The target is a bacterial ribosomal subunit interface protein.

Target sequence: MQIQINSDRNIQADERLAEFVRETLQNKLSRFADHVTRIEVHLSDENGHTKHDGNDKRCLLEARPEGMEPIAITEHAATVGQAVSGAADKMQRKLSSAIGKLRDKHTRAGSPDFSEPEAADPVDEVS

Starting minibinder sequence: SELEKRANRMLAGYLYPNTPEEAIKIYEEYLKDPKKFKKLLKDFILSNMPKLKKVKNYKKVVDMIVDKFLEDFKKRYKKELQ

Predicted complex (target, then binder):
Amino acid sequence: MQIQINSDRNIQADERLAEFVRETLQNKLSRFADHVTRIEVHLSDENGHTKHDGNDKRCLLEARPEGMEPIAITEHAATVGQAVSGAADKMQRKLSSAIGKLRDKHTRAGSPDFSEPEAADPVDEVS
Amino acid sequence: SELEKRANRMLAGYLYPNTPEEAIKIYEEYLKDPKKFKKLLKDFILSNMPKLKKVKNYKKVVDMIVDKFLEDFKKRYKKELQ
């Protein structure tokens, strides 16, 4: 799963932050790799030192699951790392829900049609 | 261990201060409720490093990792306040 990281001028992005972002997203979202090949990450500081409301760090995640509309989520927090972590949690829940709902609406019989890699491993429990 | 080193890097990233002023604010939040702050870090590690759950006595291991991280965190930011 490819992770693209973009930050605005007010975010001091370095190698440690980039490693943190990639590891966090892989831990939370890699199970969706069959549907999502790329995640875009946009990090920003909305007000820097001239805060109006506090939690000024923002993380925007965008995923483009195959056969579905893009999913975008935003999280605000006091630190960039906290914003990334919260955004990953939200994306995980959104992807789980969206993929589950698509299957339910399409196949009421429980037949796994779209994402079904049919058949490769029929565990033939014949003797 | 490699899992301990990764956990420390993840904790550092989770609290990643963008400026020195933010570092001071993070330290002040820790001082207001150290136990709550520790729980926040433990919950983060358990959620983001699932391989840790495969380690024997992983709850104790996570607790020790976070305690050591907080000790180093306190020393570093105390020095910067001087």
């Amino acid at each position: 799963m490819q992770i693209q990281i973009n930050s605005d001028r007010n975010i001091q992005a370095d190698e440690r932050l980039a490693e943190f972002v990639r590891e966090t997203l892989q831990n939370k979202l890699s199970r969706f790799a069959d549907h999502v090949t790329r995640i875009e990450v946009h990090l920003s500081d909305e007000n820097g030192h001239t805060k109006h409301d506090g939690n000024d760090k923002r993380c925007l995640l965008e995923a483009r699951p195959e056969g579905m509309e893009p999913i975008a989520i935003t999280e605000h927090a006091a630190t960039v790392g906290q914003a990334v972590s919260g955004a990953a949690d939200k994306m995980q829940r959104k992807l789980s829900s969206a993929i589950g709902k698509l299957r339910d609406k399409h196949t009421r019989a429980g037949s796994p049609d779209f994402s079904e890699p049919e058949a490769a491993d029929p565990v033939d429990e014949v003797s | 261990s490699e899992l301990e080193k990764r956990a420390n890097r993840m904790l550092a990233g989770y609290l990643y201060p963008n400026t020195p002023e933010e570092a001071i604010k993070i330290y002040e939040e820790y001082l207001k409720d150290p136990k709550k702050f520790k729980k926040l870090l433990k919950d983060f590690i358990l959620s983001n490093m699932p391989k840790l759950k495969k380690v024997k006595n992983y709850k104790k291991v996570v607790d020790m990792i976070v305690d050591k991280f907080l000790e180093d965190f306190k020393k570093r930011y105390k020095k910067e306040l001087q």

Every structure and binding effect described here is predicted by computation rather than measured.

True or false: changing the binder's methionine 10 to phenylalanine, glycine 13 to aspartate and asparagine 18 to arginine would boost its affinity? False; predicted affinity drops sharply. Originally, Met10 rests against target Phe20 and Glu23, Gly13 grazes target Phe20 and Gly81, and Asn18 hydrogen-bonds to the target backbone at Asn10 and Gln12. The variant cannot be placed reliably, and no single substitution can be blamed. The starting sequence remains the working design.

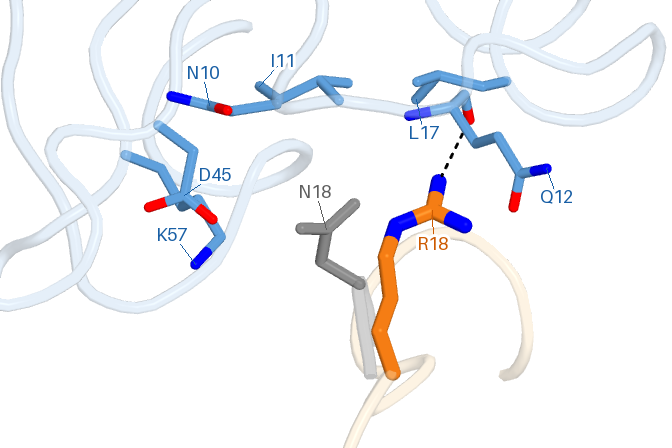
Binder asparagine 18 to arginine, with the old side chain gray, the new one orange, and target residues including Asn10, Gln12 and Lys57 blue. Dashes in these pictures mark polar contacts in a single prediction; the text goes by what most predictions agree on, which may be fewer bonds.

What are methionine 10 to valine, tyrosine 14 to phenylalanine and glutamate 22 to lysine likely to do to binding? Diminish it greatly, the prediction says. In the working design, Tyr14 lies against target Phe20, Gln82 and Ser85, while Glu22 forms a salt bridge with target Lys57, near target Asp45. Lysine might repel Lys57 and valine might lose Met10's packing, but there is no trustworthy complex to check. The variant is dropped.

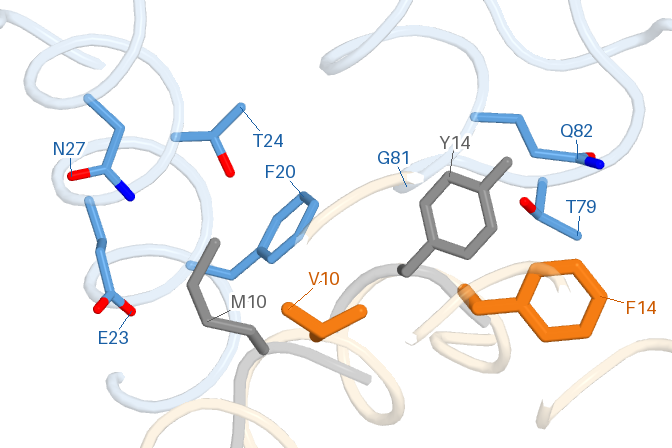
Binder tyrosine 14 to phenylalanine and methionine 10 to valine, with target Phe20, Glu23 and Gln82.

In brief, what is the expected effect of methionine 10 to arginine? It is expected to enhance binding. On the binder's first helix, Arg10 keeps methionine's packing against target Phe20 and Glu23. It adds a salt bridge to Glu23, a hydrogen bond to Phe20's backbone, and both packing and a hydrogen bond with target Thr24. A long chain with a positive tip plausibly suits this partly oily, partly acidic patch. This becomes the working design.

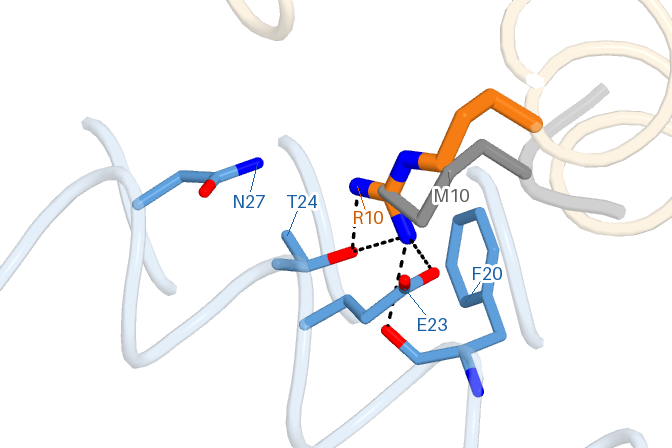
Binder methionine 10 to arginine, with target Phe20, Glu23 and Thr24.

True or false: tyrosine 14 to glutamine, asparagine 18 to serine and phenylalanine 44 to tyrosine would raise affinity? False; computed affinity falls steeply. Binder Asn18 only brushes the target in the working design, but Tyr14 and Phe44 both press against target Phe20 and Ser85. Disturbing that aromatic cluster may be the cause, though the variant yields no dependable binding arrangement. It is set aside.

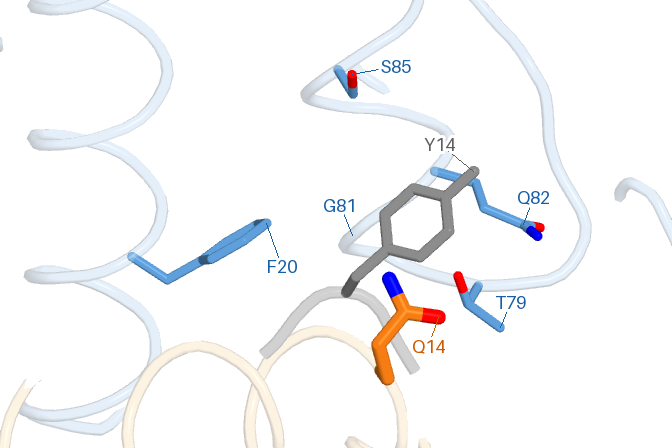
Binder tyrosine 14 to glutamine, with target Phe20, Gln82 and Ser85.

What is tyrosine 16 to methionine likely to do? It is predicted to enhance binding. Tyr16, in a binder loop, hydrogen-bonds to target Arg16 and lies against it. Methionine gives up the bond but packs against both Arg16 and target Leu17, perhaps because a flexible, nonpolar chain fits better. Nearby, binder Asn18 regains its bonds to the target backbone at Asn10 and Gln12 and meets target Lys57. Met16 joins the working design.

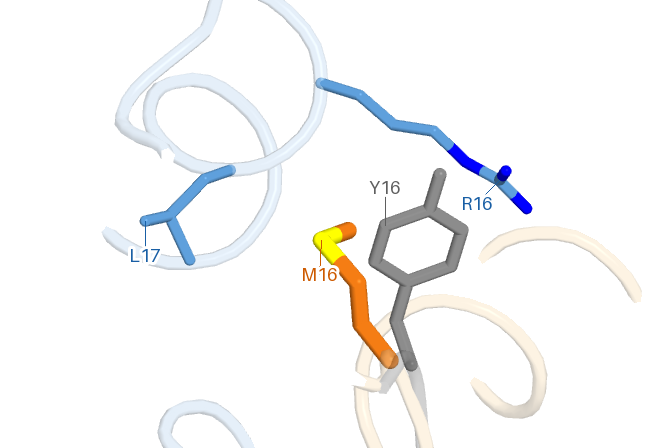
Binder tyrosine 16 to methionine, with target Arg16 and Leu17.

A short answer, please: what should isoleucine 26 to arginine do? It is expected to diminish binding greatly. Ile26, on the binder's second helix, sits against target Thr79. A long, charged side chain may be a poor replacement for that compact nonpolar contact, although the variant's position on the target is uncertain. Ile26 stays.

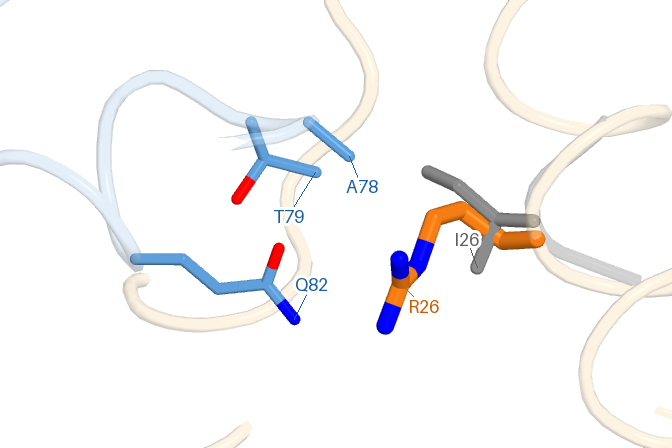
Binder isoleucine 26 to arginine, overlaid on the earlier design's pose, with target Ala78, Thr79 and Gln82.

True or false: arginine 10 to alanine would boost affinity? False; predicted affinity stays about level. Alanine only skims target Phe20, giving up arginine's contacts with target Glu23 and Thr24, and binder Arg6 loses its salt bridge to Glu23 too. The contacts do not explain why this costs so little, but they suggest Arg10's polar bonds are dispensable. The working design keeps Arg10.

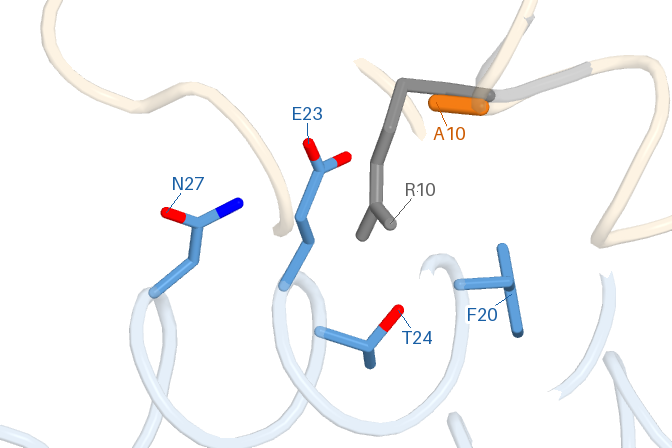
Binder arginine 10 to alanine, with target Phe20, Glu23 and Thr24.

What is alanine 12 to isoleucine likely to do to binding? Diminish it, by the prediction. Ala12, on the first helix, lightly touches target Arg16, whereas isoleucine makes no lasting contact. Binder Arg6 loses its bridge to target Glu23, and Arg10 loses its hydrogen bond and packing with target Phe20. The branched side chain may be nudging the helix. Ala12 is retained.

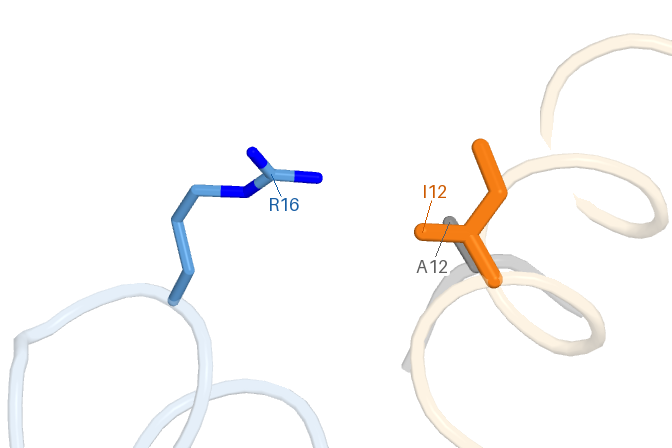
Binder alanine 12 to isoleucine, with target Arg16.

Briefly, what is the expected effect of asparagine 8 to leucine, phenylalanine 73 to methionine and lysine 74 to arginine? They are expected to enhance binding. Position 8 is on the binder's first helix and the others on its fifth. None holds a steady contact with the target before or after, so contacts do not explain the gain. Leucine favors helices more than asparagine does and might steady the fold, but its share is unknown. All three enter the working design.

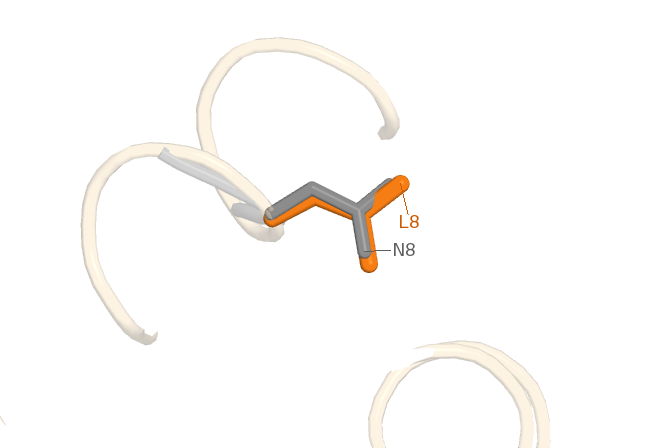
Binder asparagine 8 to leucine, with no target residue near enough to draw.

True or false: leucine 15 to asparagine, isoleucine 26 to arginine and asparagine 57 to glycine would increase affinity? False; modelled affinity goes down. Leu15 only grazes target Thr79 and Gln82, while Asn15 hydrogen-bonds to Gln82. Arg26 still lies against Thr79, and binder loop position 57 stays off the interface. The new bond apparently fails to offset the combined cost, and the variant is discarded.

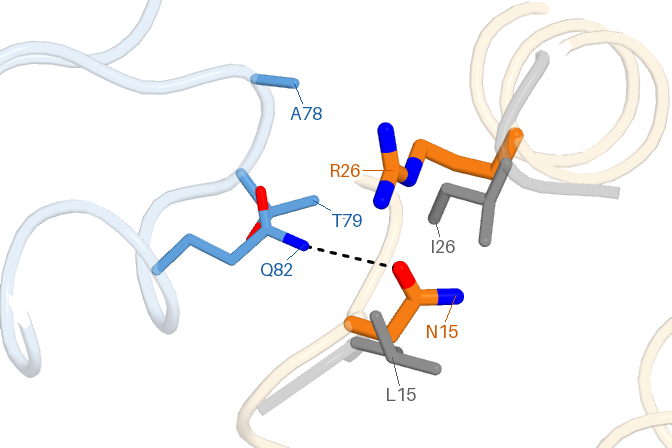
Binder isoleucine 26 to arginine and leucine 15 to asparagine, with target Ala78, Thr79 and Gln82.

What is phenylalanine 44 to methionine likely to do? It is predicted to weaken binding severely. From the binder's third helix, Phe44 covers target Phe20 and Ser85; methionine keeps only Phe20. The binder shifts, its Arg10 gaining a salt bridge to target Glu19 and its Ser47 a backbone hydrogen bond to target Asn27, while its Asn18 loses the bond to target Gln12. The rigid ring seems to help seat the binder, and it stays.

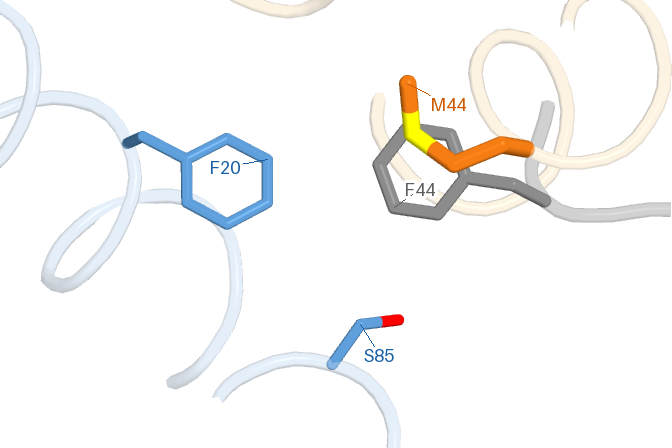
Binder phenylalanine 44 to methionine, with target Phe20 and Ser85.

What should leucine 15 to asparagine, isoleucine 26 to arginine and arginine 76 to glutamate do? They are expected to diminish binding greatly. This time Asn15, like leucine, merely brushes target Thr79 and Gln82. Arg26 keeps the Thr79 contact, and binder position 76, on the fifth helix, has no steady target partner either way. Such similar contacts leave the loss unexplained. The working design is unchanged.

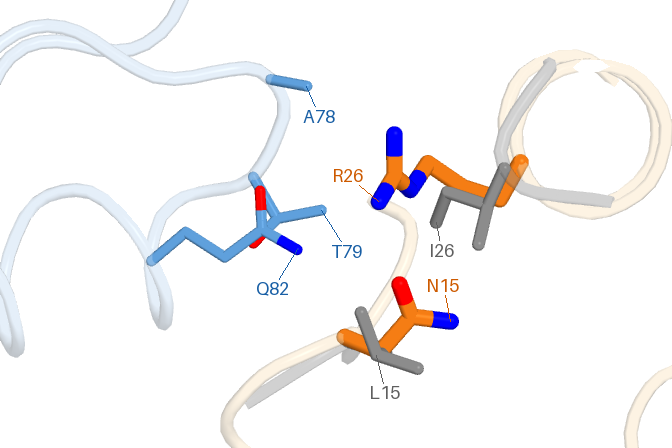
Binder isoleucine 26 to arginine and leucine 15 to asparagine, beside target Ala78, Thr79 and Gln82.

True or false: isoleucine 26 to arginine alone would boost affinity in the present working design? False; predicted affinity falls sharply again. Where isoleucine nestles against target Thr79, arginine only skims that residue and target Ala78. Every variant containing Arg26 fares worse, even when Thr79 packing survives, so its charge or length may be unsuitable here. Ile26 remains.

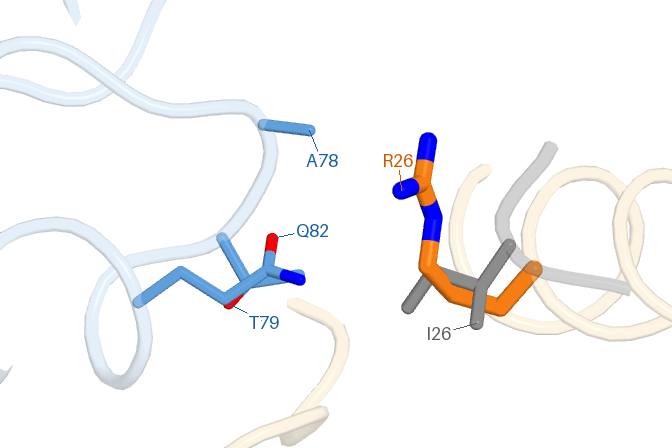
Binder isoleucine 26 to arginine, with target Ala78, Thr79 and Gln82.

What are arginine 9 to leucine, arginine 10 to phenylalanine and tyrosine 14 to phenylalanine likely to do? Greatly diminish predicted binding. Binder position 9 has no stable target contact either way. Phe10 rests on target Phe20 and Glu23 but cannot make arginine's polar bonds. Phe14 keeps its backbone bond to target Thr79, yet loses the Phe20 packing and the backbone bond with target Gln82. Binder Met16 and Asn18 also lose contacts with target Leu17 and Gln12, respectively. The blame cannot be divided, and none is kept.

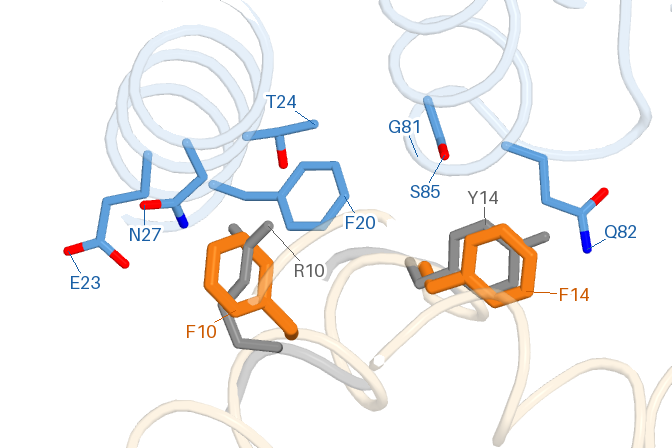
Binder tyrosine 14 to phenylalanine and arginine 10 to phenylalanine, with target Phe20, Glu23 and Gln82.

Put shortly, what is the expected effect of arginine 6 to valine? It is expected to diminish binding. Arg6, on the first helix, forms a salt bridge with target Glu23, whereas short, uncharged valine finds no steady partner. The lost bridge may contribute, though the Ala10 variant loses it without a clear penalty, so valine's poorer fit in helices may matter too. Arg6 stays.

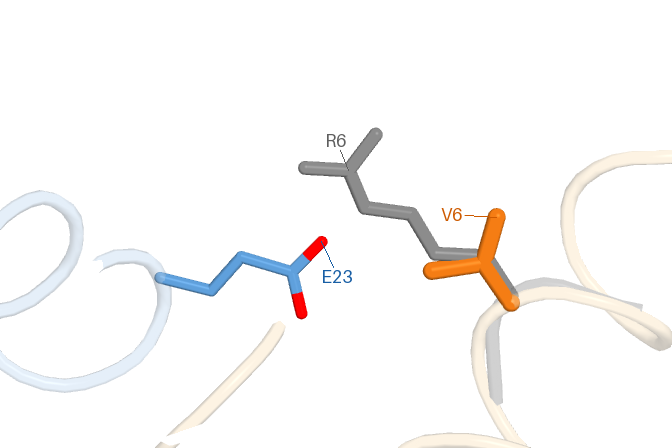
Binder arginine 6 to valine, with target Glu23.

True or false: arginine 10 to valine would raise affinity? False; computed affinity drops a long way. Valine only grazes target Phe20 and Glu23, losing the salt bridge and hydrogen bonds, and binder Glu22 now lies near the similarly charged target Asp56. Since alanine is tolerated in an earlier working design, lost bonds alone are an unlikely explanation; valine's branching may also strain the helix. Arg10 is kept.

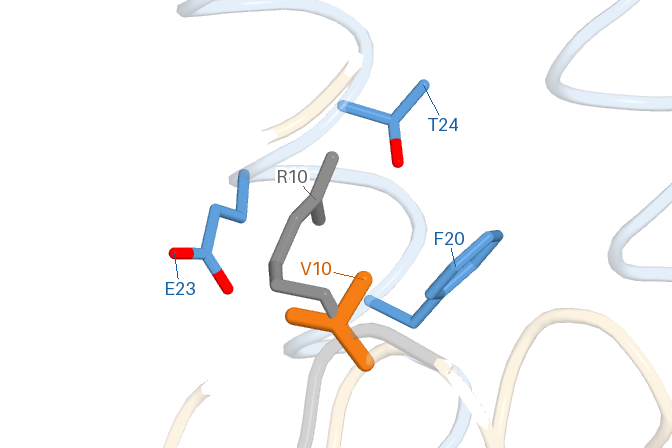
Binder arginine 10 to valine, with target Phe20, Glu23 and Thr24.

The best design overall carries Leu8, Arg10, Met16, Met73 and Arg74. It is predicted to bind far better than the start, with a confidently modelled interface.

Final sequence: SELEKRALRRLAGYLMPNTPEEAIKIYEEYLKDPKKFKKLLKDFILSNMPKLKKVKNYKKVVDMIVDKFLEDMRKRYKKELQ

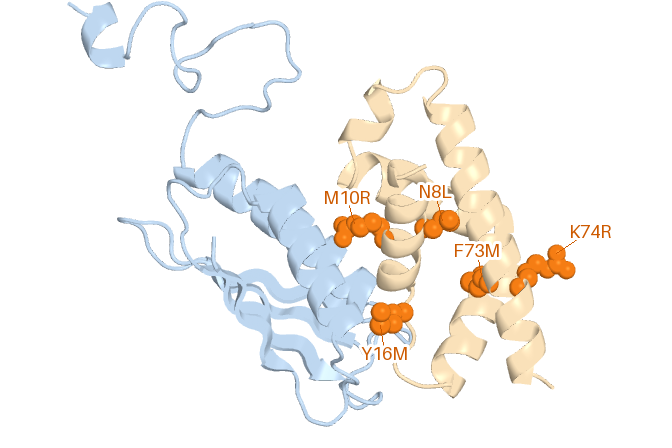
The final complex, with the target pale blue, the binder pale orange and side chains that differ from the start as orange spheres.

The predictions favor aromatic rings at binder positions 14 and 44 against target Phe20 and Ser85, although only Phe44 is tested alone. They favor arginines at 6 and 10 facing target Glu23, with alanine tolerated at 10, flexible methionine at 16 against target Arg16 and Leu17, and compact, nonpolar isoleucine at 26 on target Thr79. Binder Asn18, Glu22, Ser47 and Asn48 supply polar contacts whose individual worth is untested, while Leu8, Met73 and Arg74 help as a group from outside the interface. The predictions argue against valine at 6 or 10, isoleucine at 12, arginine at 26 and methionine at 44.